Target, a thioredoxin-dependent peroxiredoxin from the Terrabacteria group: MLQIGDYVDFNLPGTDGNDHKTEDYKGKVIVLYTYPRDNTPGCTVEAKRFRDLHEEIIKQNAIVIGINKNSMKSHHNFIDKHCLPFNLLVDKDLELLSVLGATKDETKVARKTYIISEKGDLENVFNTVKAKTHPNEVLEYLKNRS

Starting design, a 63-residue minibinder: MEFETREEALRELRRRYREAMARAGSREARRAAARAYMRGRRQIRRVVREGGSFASVKLHFPQ

The two are predicted to dock like this:
Amino acid sequence: MLQIGDYVDFNLPGTDGNDHKTEDYKGKVIVLYTYPRDNTPGCTVEAKRFRDLHEEIIKQNAIVIGINKNSMKSHHNFIDKHCLPFNLLVDKDLELLSVLGATKDETKVARKTYIISEKGDLENVFNTVKAKTHPNEVLEYLKNRS
Amino acid sequence: MEFETREEALRELRRRYREAMARAGSREARRAAARAYMRGRRQIRRVVREGGSFASVKLHFPQ
Repeated sequence: MLQIGDYVDFNLPGTDGNDHKTEDYKGKVIVLYTYPRDNTPGCTVEAKRFRDLHEEIIKQNAIVIGINKNSMKSHHNFIDKHCLPFNLLVDKDLELLSVLGATKDETKVARKTYIISEKGDLENVFNTVKAKTHPNEVLEYLKNRS
Repeated sequence: MEFETREEALRELRRRYREAMARAGSREARRAAARAYMRGRRQIRRVVREGGSFASVKLHFPQ
């Protein structure tokens, strides 16, 4: 799997109707959080916490992107139901998630967060077993990373 | 090597990726291995989407 300092190549469809590529985010920090499935209790708590902190995260020159292997339709329903202000990417075949090491048993999506620098390099990785507090942890990281 | 199924193609793709990452001595080598893995996933996805033969999947990894 990719290591800290490696470039994170991706090109995946997102809920805004665009393909999202690493180079599209040059100059911004990407908070890429992985989660098992849309609309499950733990995944919903995590998404809503990122939503609630979204403006503070943006102030750190960062963006939030969620990702799992669920369909575009599932992602749209998840966004609409919880008023999520950020994009979700579809990684149906575990293309990016596998190279990041965000899979369990080669078929399931783990709950992790990847901080990708302004240059597209992997900067940090978080295990996110505590969905309710993790987004605060990410915000504190962003405030102190310089 | 020709694959008959999606599962066979994915299993070999993962095996080659793990080997390439284990051999990689630089970030450039790891990036090349990750790109090769992603190319392989795209080929397999194309076969599934279009209903073609997995024998058309050709895996190319650096070193």

The target site combines loops (Met1, Leu2, Gln3, Gly5, Asp6, Tyr7, Asp93, Glu106, Lys119), strand residues (Asp9, Asp121) and a helical patch (Glu95, Leu96, Ser98, Val99). The starting binder meets this acidic surface with two arginine-rich helices, while its Tyr17, Ala34, Tyr37 and Met38 gather around the target's Val99. All structures and outcomes here are computed predictions, and none comes from an experiment.

## Variant 1

What does R41I+R45A do on the binder's second helix? Predicted affinity increases greatly, and this becomes the working design. Arg41 loses its hydrogen bond to the backbone of target Asp93, but Ile41 still rests against Glu95. Ala45 gives up salt bridges to both acids and only grazes Asp93, while binder Arg42 settles against Glu95. Thinning a crowded cluster of flexible, positive side chains may help, though neither replacement can be credited alone.

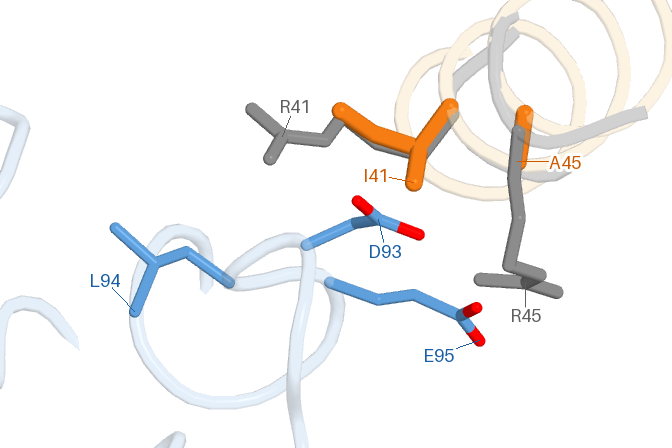
R41I+R45A near target Asp93, Leu94 and Glu95, with old side chains in gray, new ones in orange and target residues in blue. These views use one predicted model apiece and draw its polar contacts as dashes; the discussion ignores those that don't recur across predictions.

## Variant 2

How does R14Q+E19A+Y37L fare? It comes out ahead in the prediction and becomes the working design. On the first helix, Gln14 trades a salt bridge with target Glu106 for contact with Met1, and position 19 stays off the interface. Leu37, on the second, loses tyrosine's hydrogen bond to target Ser98 but lies against Met1 and Val99, plausibly a good nonpolar match.

The binder also shifts. Its Tyr17 leaves target Val99 for Leu2 and a hydrogen bond with Asp6, its Arg6 reaches Glu106, and its Arg18 now engages Gln3 and Asp6. Binder Met21 lets go of Met1, and Arg27 of Gly5. The gain may belong to this whole rearrangement.

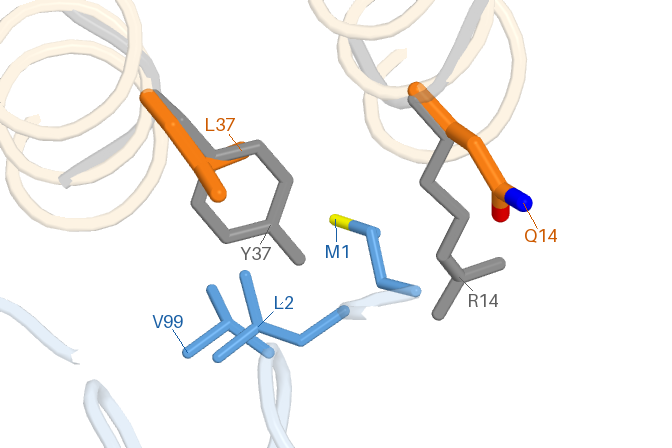
Y37L and R14Q near target Met1, Leu2 and Val99, with the old binder laid onto the new pose.

## Variant 3

What follows from R6S+R18K+A45S? Predicted affinity decreases sharply, and the binder cannot be placed reliably. In the working design, Arg6 touches target Glu106, Arg18 bonds to Gln3 and Asp6, and Ala45 skims Asp93 and Glu95. Serine is much shorter than arginine, and lysine keeps the charge without the branched hydrogen-bonding tip, so both first-helix contacts may suffer.

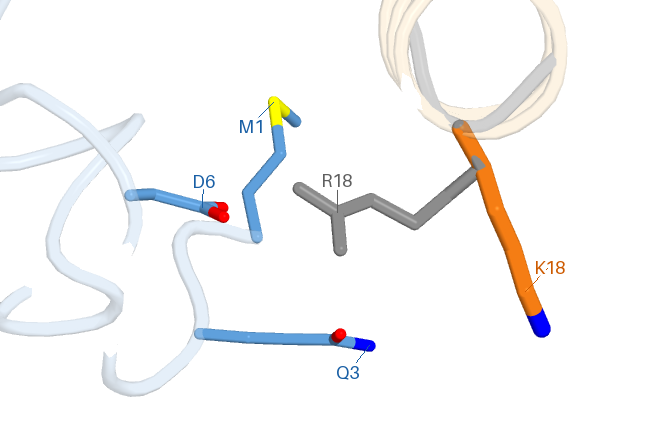
R18K near target Met1, Gln3 and Asp6, with the variant laid onto the earlier pose.

## Variant 4

How does the calculation treat Y17F+R18Q+R35G? It strongly disfavors the variant and finds no dependable binding arrangement. Phe17 lacks the hydroxyl that bonds to target Asp6, and Gln18 lacks the charge that pairs with the same acid. Arg35 only brushes target Asp9, but glycine there could loosen the second helix.

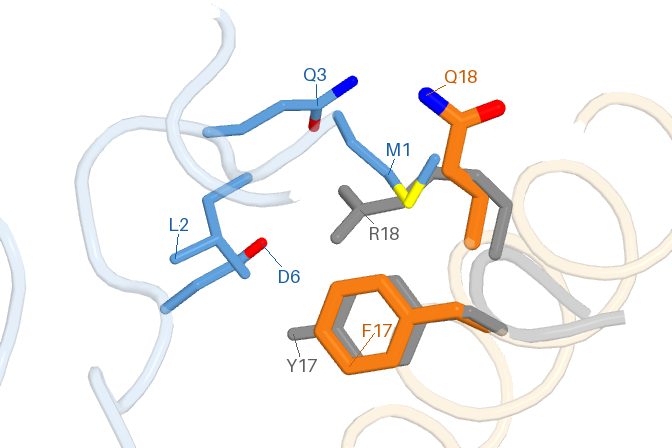
Y17F+R18Q near target Met1, Leu2, Gln3 and Asp6, superimposed on the earlier pose.

## Variant 5

What about L10E+A34E? The pair is expected to reduce affinity greatly, and the binder's position becomes uncertain. Leu10 lightly touches target Met1, and Ala34 sits against Tyr7. Both replacements bring negative charge toward an acidic surface, and Glu34 may also be too large for its spot near target Asp6 and Asp9.

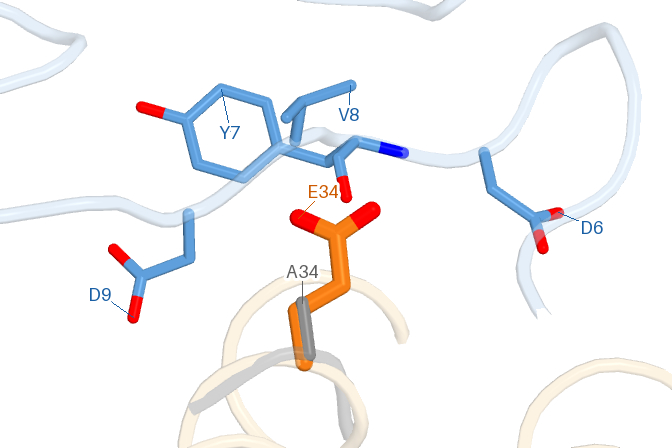
A34E near target Asp6, Tyr7, Val8 and Asp9, overlaid on the earlier pose.

## Variant 6

Where does Q14V+R18K+A45V land? It comes out behind in the prediction. Val14 keeps only a faint touch on target Met1, which binder Leu37 also releases, and Lys18 holds neither Gln3 nor Asp6. Val45 fits more closely against target Asp93 and Glu95 than alanine does, but this apparently cannot offset the looser hold on the target's N-terminus.

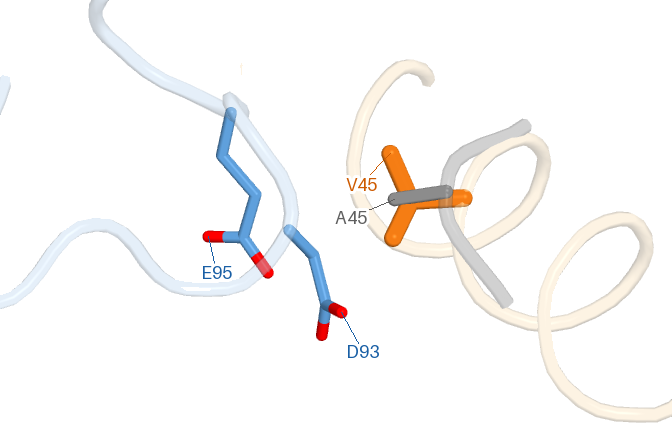
A45V beside target Asp93 and Glu95.

## Variant 7

What is the effect of R18K+R27Y+M38H? The calculation disfavors it heavily and yields no trustworthy pose. Besides altering Arg18, it removes Arg27, which forms a salt bridge with target Asp121 and a hydrogen bond to the Lys119 backbone. Tyrosine cannot supply that charge, and polar, rigid histidine may fit poorly where Met38 lies across target Asp9, Glu95 and Val99.

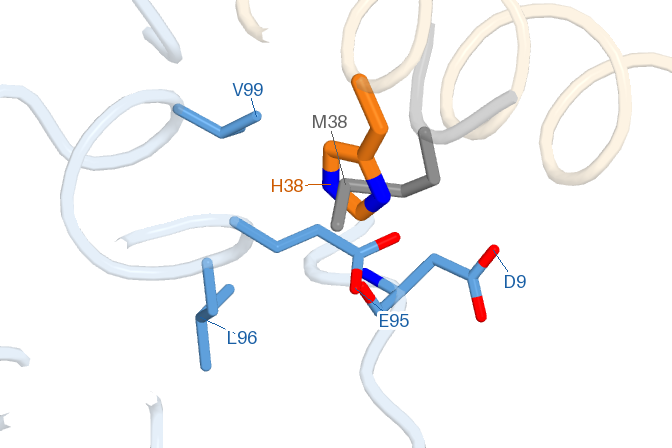
M38H among target Asp9, Glu95, Leu96 and Val99.

## Variant 8

What happens with R18E+R27L? Predicted affinity decreases steeply. Glu18 loses target Gln3 and Asp6, whose charge it now shares, and Leu27 loses Lys119 and Asp121. Binder Arg6 and Leu37 also slip off Glu106 and Met1, respectively. A new hydrogen bond from binder Gln14 to the Met1 backbone seems small compensation for the missing salt bridges.

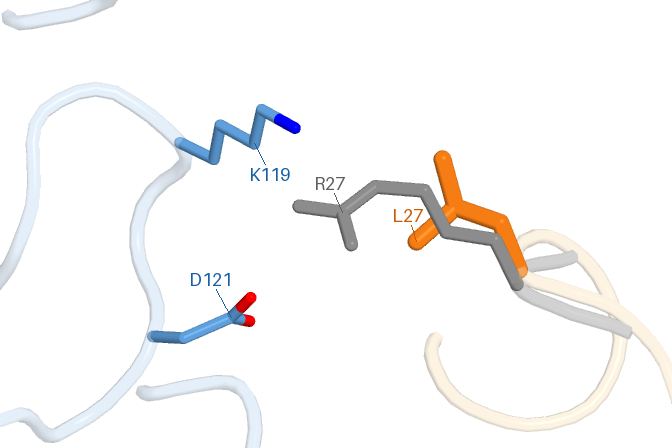
R27L with target Lys119 and Asp121.

## Variant 9

How does Y17V+R18T compare? It falls far behind in the prediction, with no clear placement on the target. Tyr17 and Arg18 are long enough to reach target Leu2, Gln3 and Asp6 from the first helix. Valine and threonine probably fall short, and their branching close to the backbone is also less suited to a helix.

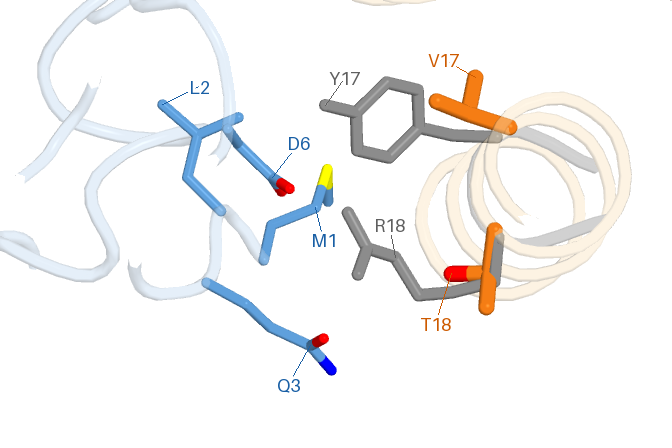
Y17V+R18T near target Met1, Leu2, Gln3 and Asp6, laid onto the earlier pose.

## Variant 10

What comes of L10I+Y17G? A large reduction in affinity is expected. Ile10 swaps a marginal contact with target Met1 for one with Ser98, while Gly17 abandons Leu2 and Asp6. Binder Gln14 moves from Met1 to the Val99 backbone, Arg18 loses its hydrogen bond to Gln3, Glu7 displaces Arg6 at Glu106, and Met21 meets Asp6. This reshuffling suggests that Tyr17 helps seat the first helix.

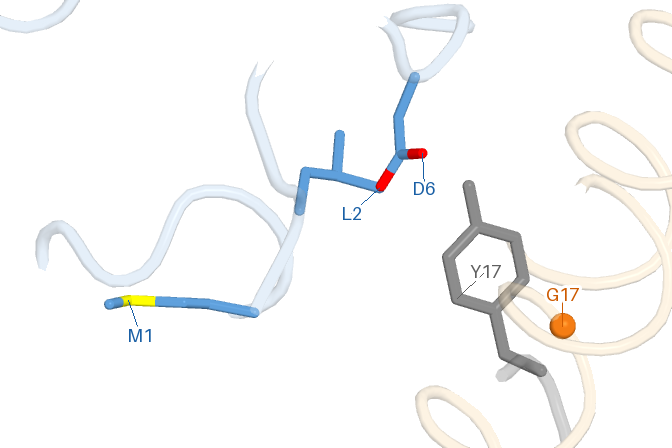
Y17G near target Met1, Leu2 and Asp6.

## Variant 11

What does the prediction make of E7Y+Y17M+A34H? The variant is strongly disfavored, and its pose is unresolved. Replacing binder Glu7 removes a negative charge near target Glu106, which might be helpful in itself. However, Met17 cannot reproduce tyrosine's hydrogen bond to target Asp6, and His34 puts a ring where only a methyl group meets the target's Tyr7.

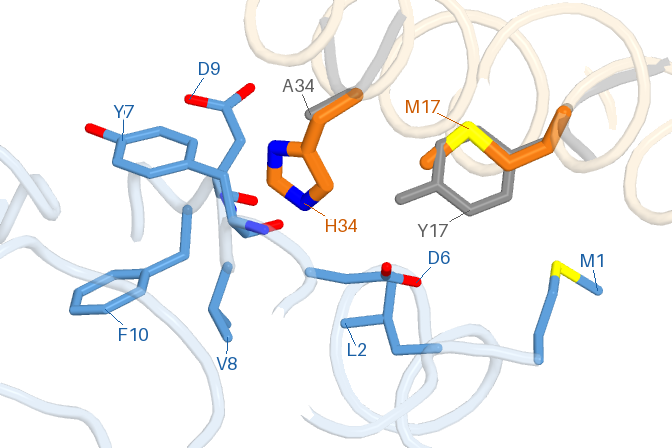
A34H and Y17M near target Leu2, Asp6, Tyr7 and Asp9, superimposed on the earlier pose.

## Variant 12

How does R18K+I41R turn out? Predicted affinity decreases greatly, leaving no credible model of the complex. In the working design, Ile41 nestles against target Glu95, Ser98 and Val99. Restoring the original arginine puts a long, charged side chain on this partly nonpolar patch, although Lys18 could also contribute by releasing target Gln3 and Asp6.

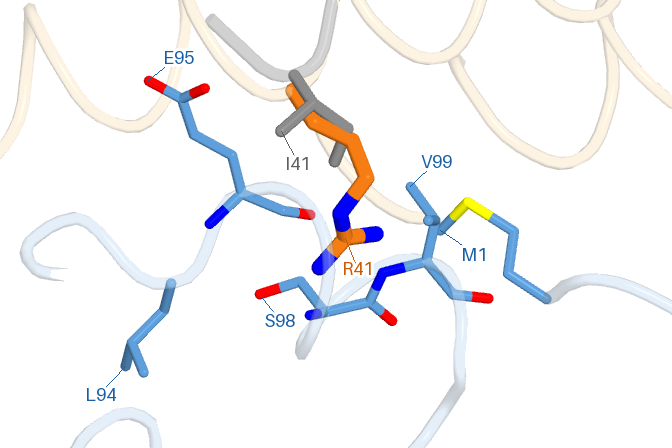
I41R near target Glu95, Ser98 and Val99, overlaid on the earlier pose.

## Variant 13

What changes with Q14M+L37T+R49Y? The variant comes out well behind in the prediction, and where it would sit is unclear. Gln14 and Leu37 both touch target Met1, with Leu37 also covering Val99. Smaller, more polar threonine may leave that patch exposed, and Tyr49 cannot keep arginine's salt bridge to target Asp93. Methionine's role at position 14 cannot be separated out.

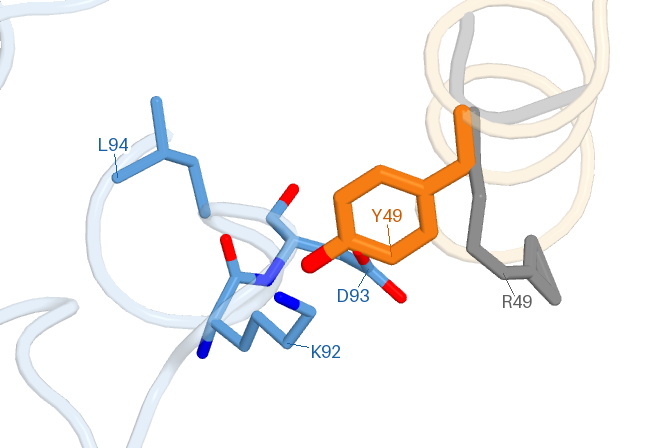
R49Y near target Lys92, Asp93 and Leu94, laid onto the earlier pose.

## Variant 14

And R18E+A34R? This combination is expected to reduce affinity severely and gives no reliable pose. Glu18 would face target Asp6 with a like charge. Arg34 has a suitable charge for the region but may be too bulky beside target Tyr7. Acidic, basic and aromatic replacements of Ala34 have now all accompanied losses, hinting that size matters, though none is tested alone.

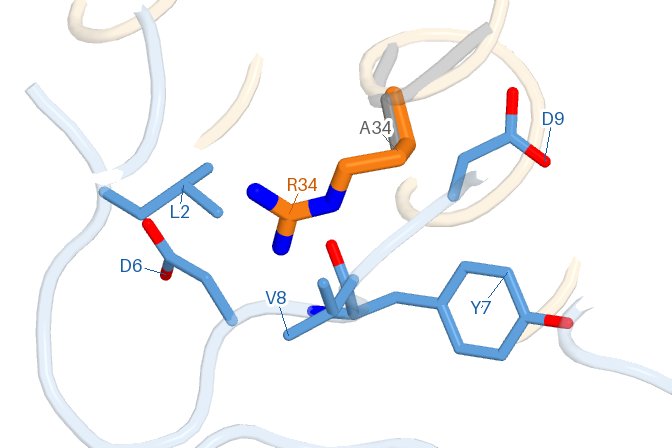
A34R near target Asp6, Tyr7, Val8 and Asp9, superimposed on the earlier pose.

## Variant 15

How is Q14E+I41R judged? The calculation disfavors it by a wide margin and cannot settle on a pose. Glu14 introduces a charge beside the target's nonpolar Met1 side chain, and Arg41 again displaces isoleucine from Glu95, Ser98 and Val99. With Arg18 intact this time, the result strengthens the case for Ile41 without proving it.

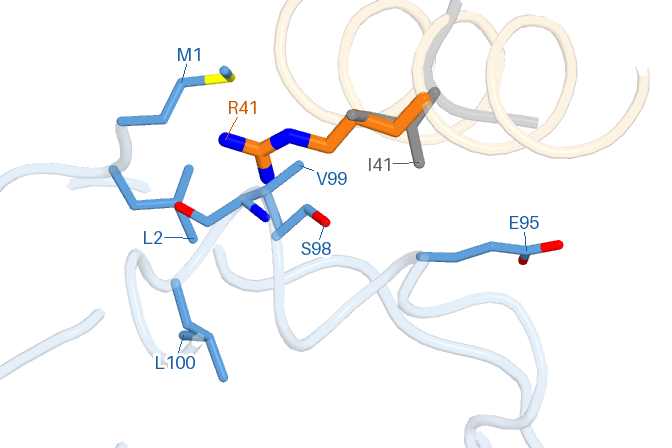
I41R near target Met1, Glu95, Ser98 and Val99, overlaid on the earlier pose.

## Variant 16

What does M38L+A45V bring? A large decrease in predicted affinity. Leu38 only grazes target Asp9, Glu95 and Val99, all of which methionine contacts firmly, while Val45 presses on Asp93. Methionine's longer, flexible chain may span this surface better than branched leucine. Val45 also appears in the disfavored variant 6, so it may share responsibility.

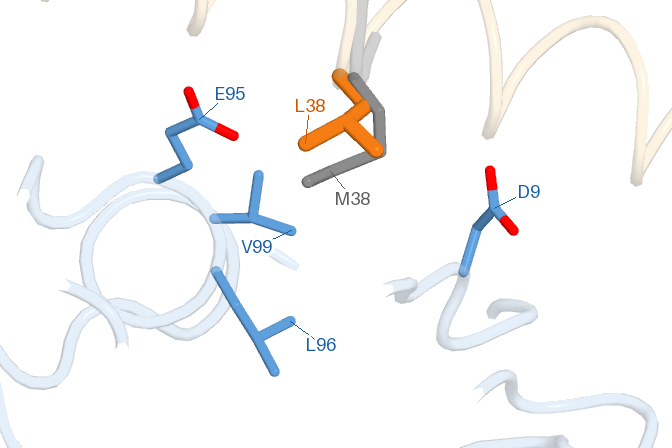
M38L among target Asp9, Glu95, Leu96 and Val99.

## Variant 17

Where does R18K+R27E+A34H stand? It comes out far behind in the prediction, without a convincing pose. Glu27 would turn the attraction to target Asp121 into repulsion. Lys18 may again miss target Gln3 and Asp6, and His34 may crowd Tyr7, so any of the three could contribute.

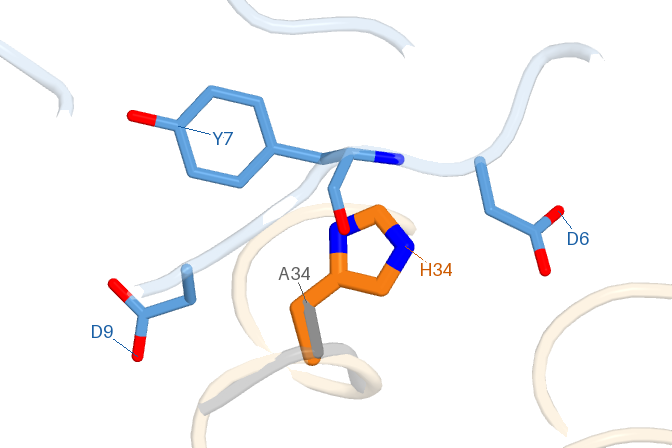
A34H near target Asp6, Tyr7 and Asp9, laid onto the earlier pose.

## Variant 18

What results from Y17M+R31Y+R42A? The variant is expected to reduce affinity substantially, and it docks differently. Met17 moves from target Leu2 and Asp6 to Ser98 and Val99. On the second helix, Tyr31 takes over Leu2 and Asp6, hydrogen bonding to the target's Tyr7 backbone where Arg31 bonds to that of Lys119. Ala42 loses the salt bridge to target Glu95. The new contacts apparently fail to make up for those surrendered.

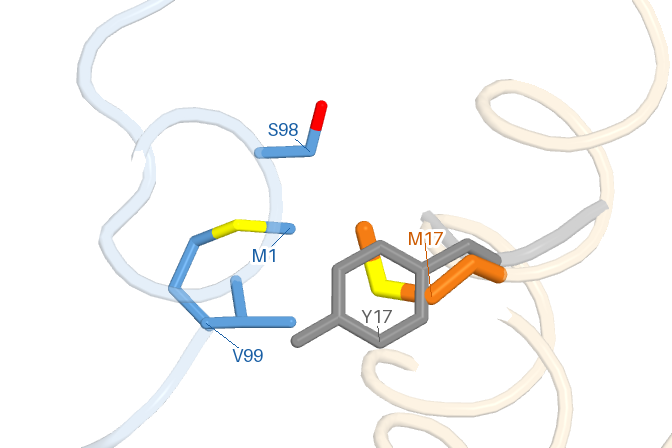
Y17M near target Met1, Ser98 and Val99, with the old binder laid onto the new pose.

## The final design

The best design is variant 2, carrying R14Q+E19A+Y37L+R41I+R45A. It comes out far ahead of the start in the prediction, and its interface is modelled with confidence.

Final sequence: MEFETREEALRELQRRYRAAMARAGSREARRAAARALMRGIRQIARVVREGGSFASVKLHFPQ

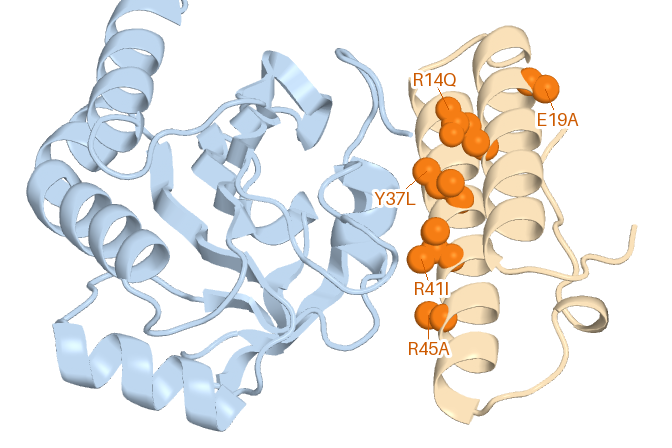
The final complex, with the target in pale blue, the binder in pale orange and side chains that differ from the start as orange spheres.

## What this target wants

The predictions favor a nonpolar center bordered by well-placed arginines, though every position is judged from combined replacements. Binder Leu37, Met38 and Ile41 cover target Val99 and neighboring Met1, Glu95 and Ser98. Small Ala34 fits against target Tyr7, and neutral Gln14 against Met1. Position 45 does well with alanine.

On the first helix, the calculations favor Tyr17 for its ring against target Leu2 and its hydroxyl toward Asp6, and Arg18 for bonding to Gln3 and Asp6. On the second, binder Arg27, Arg42 and Arg49 pair with target Asp121, Glu95 and Asp93, respectively, while Arg30 and Arg31 bond to the target backbone at Gly5 and Lys119.

The predictions argue against added acids facing the target, bulk at position 34, arginine at 41, and even conservative replacements at 17, 18 and 38. Positive charge appears useful where it meets a specific partner, with nonpolar side chains favored over the patch around target Val99.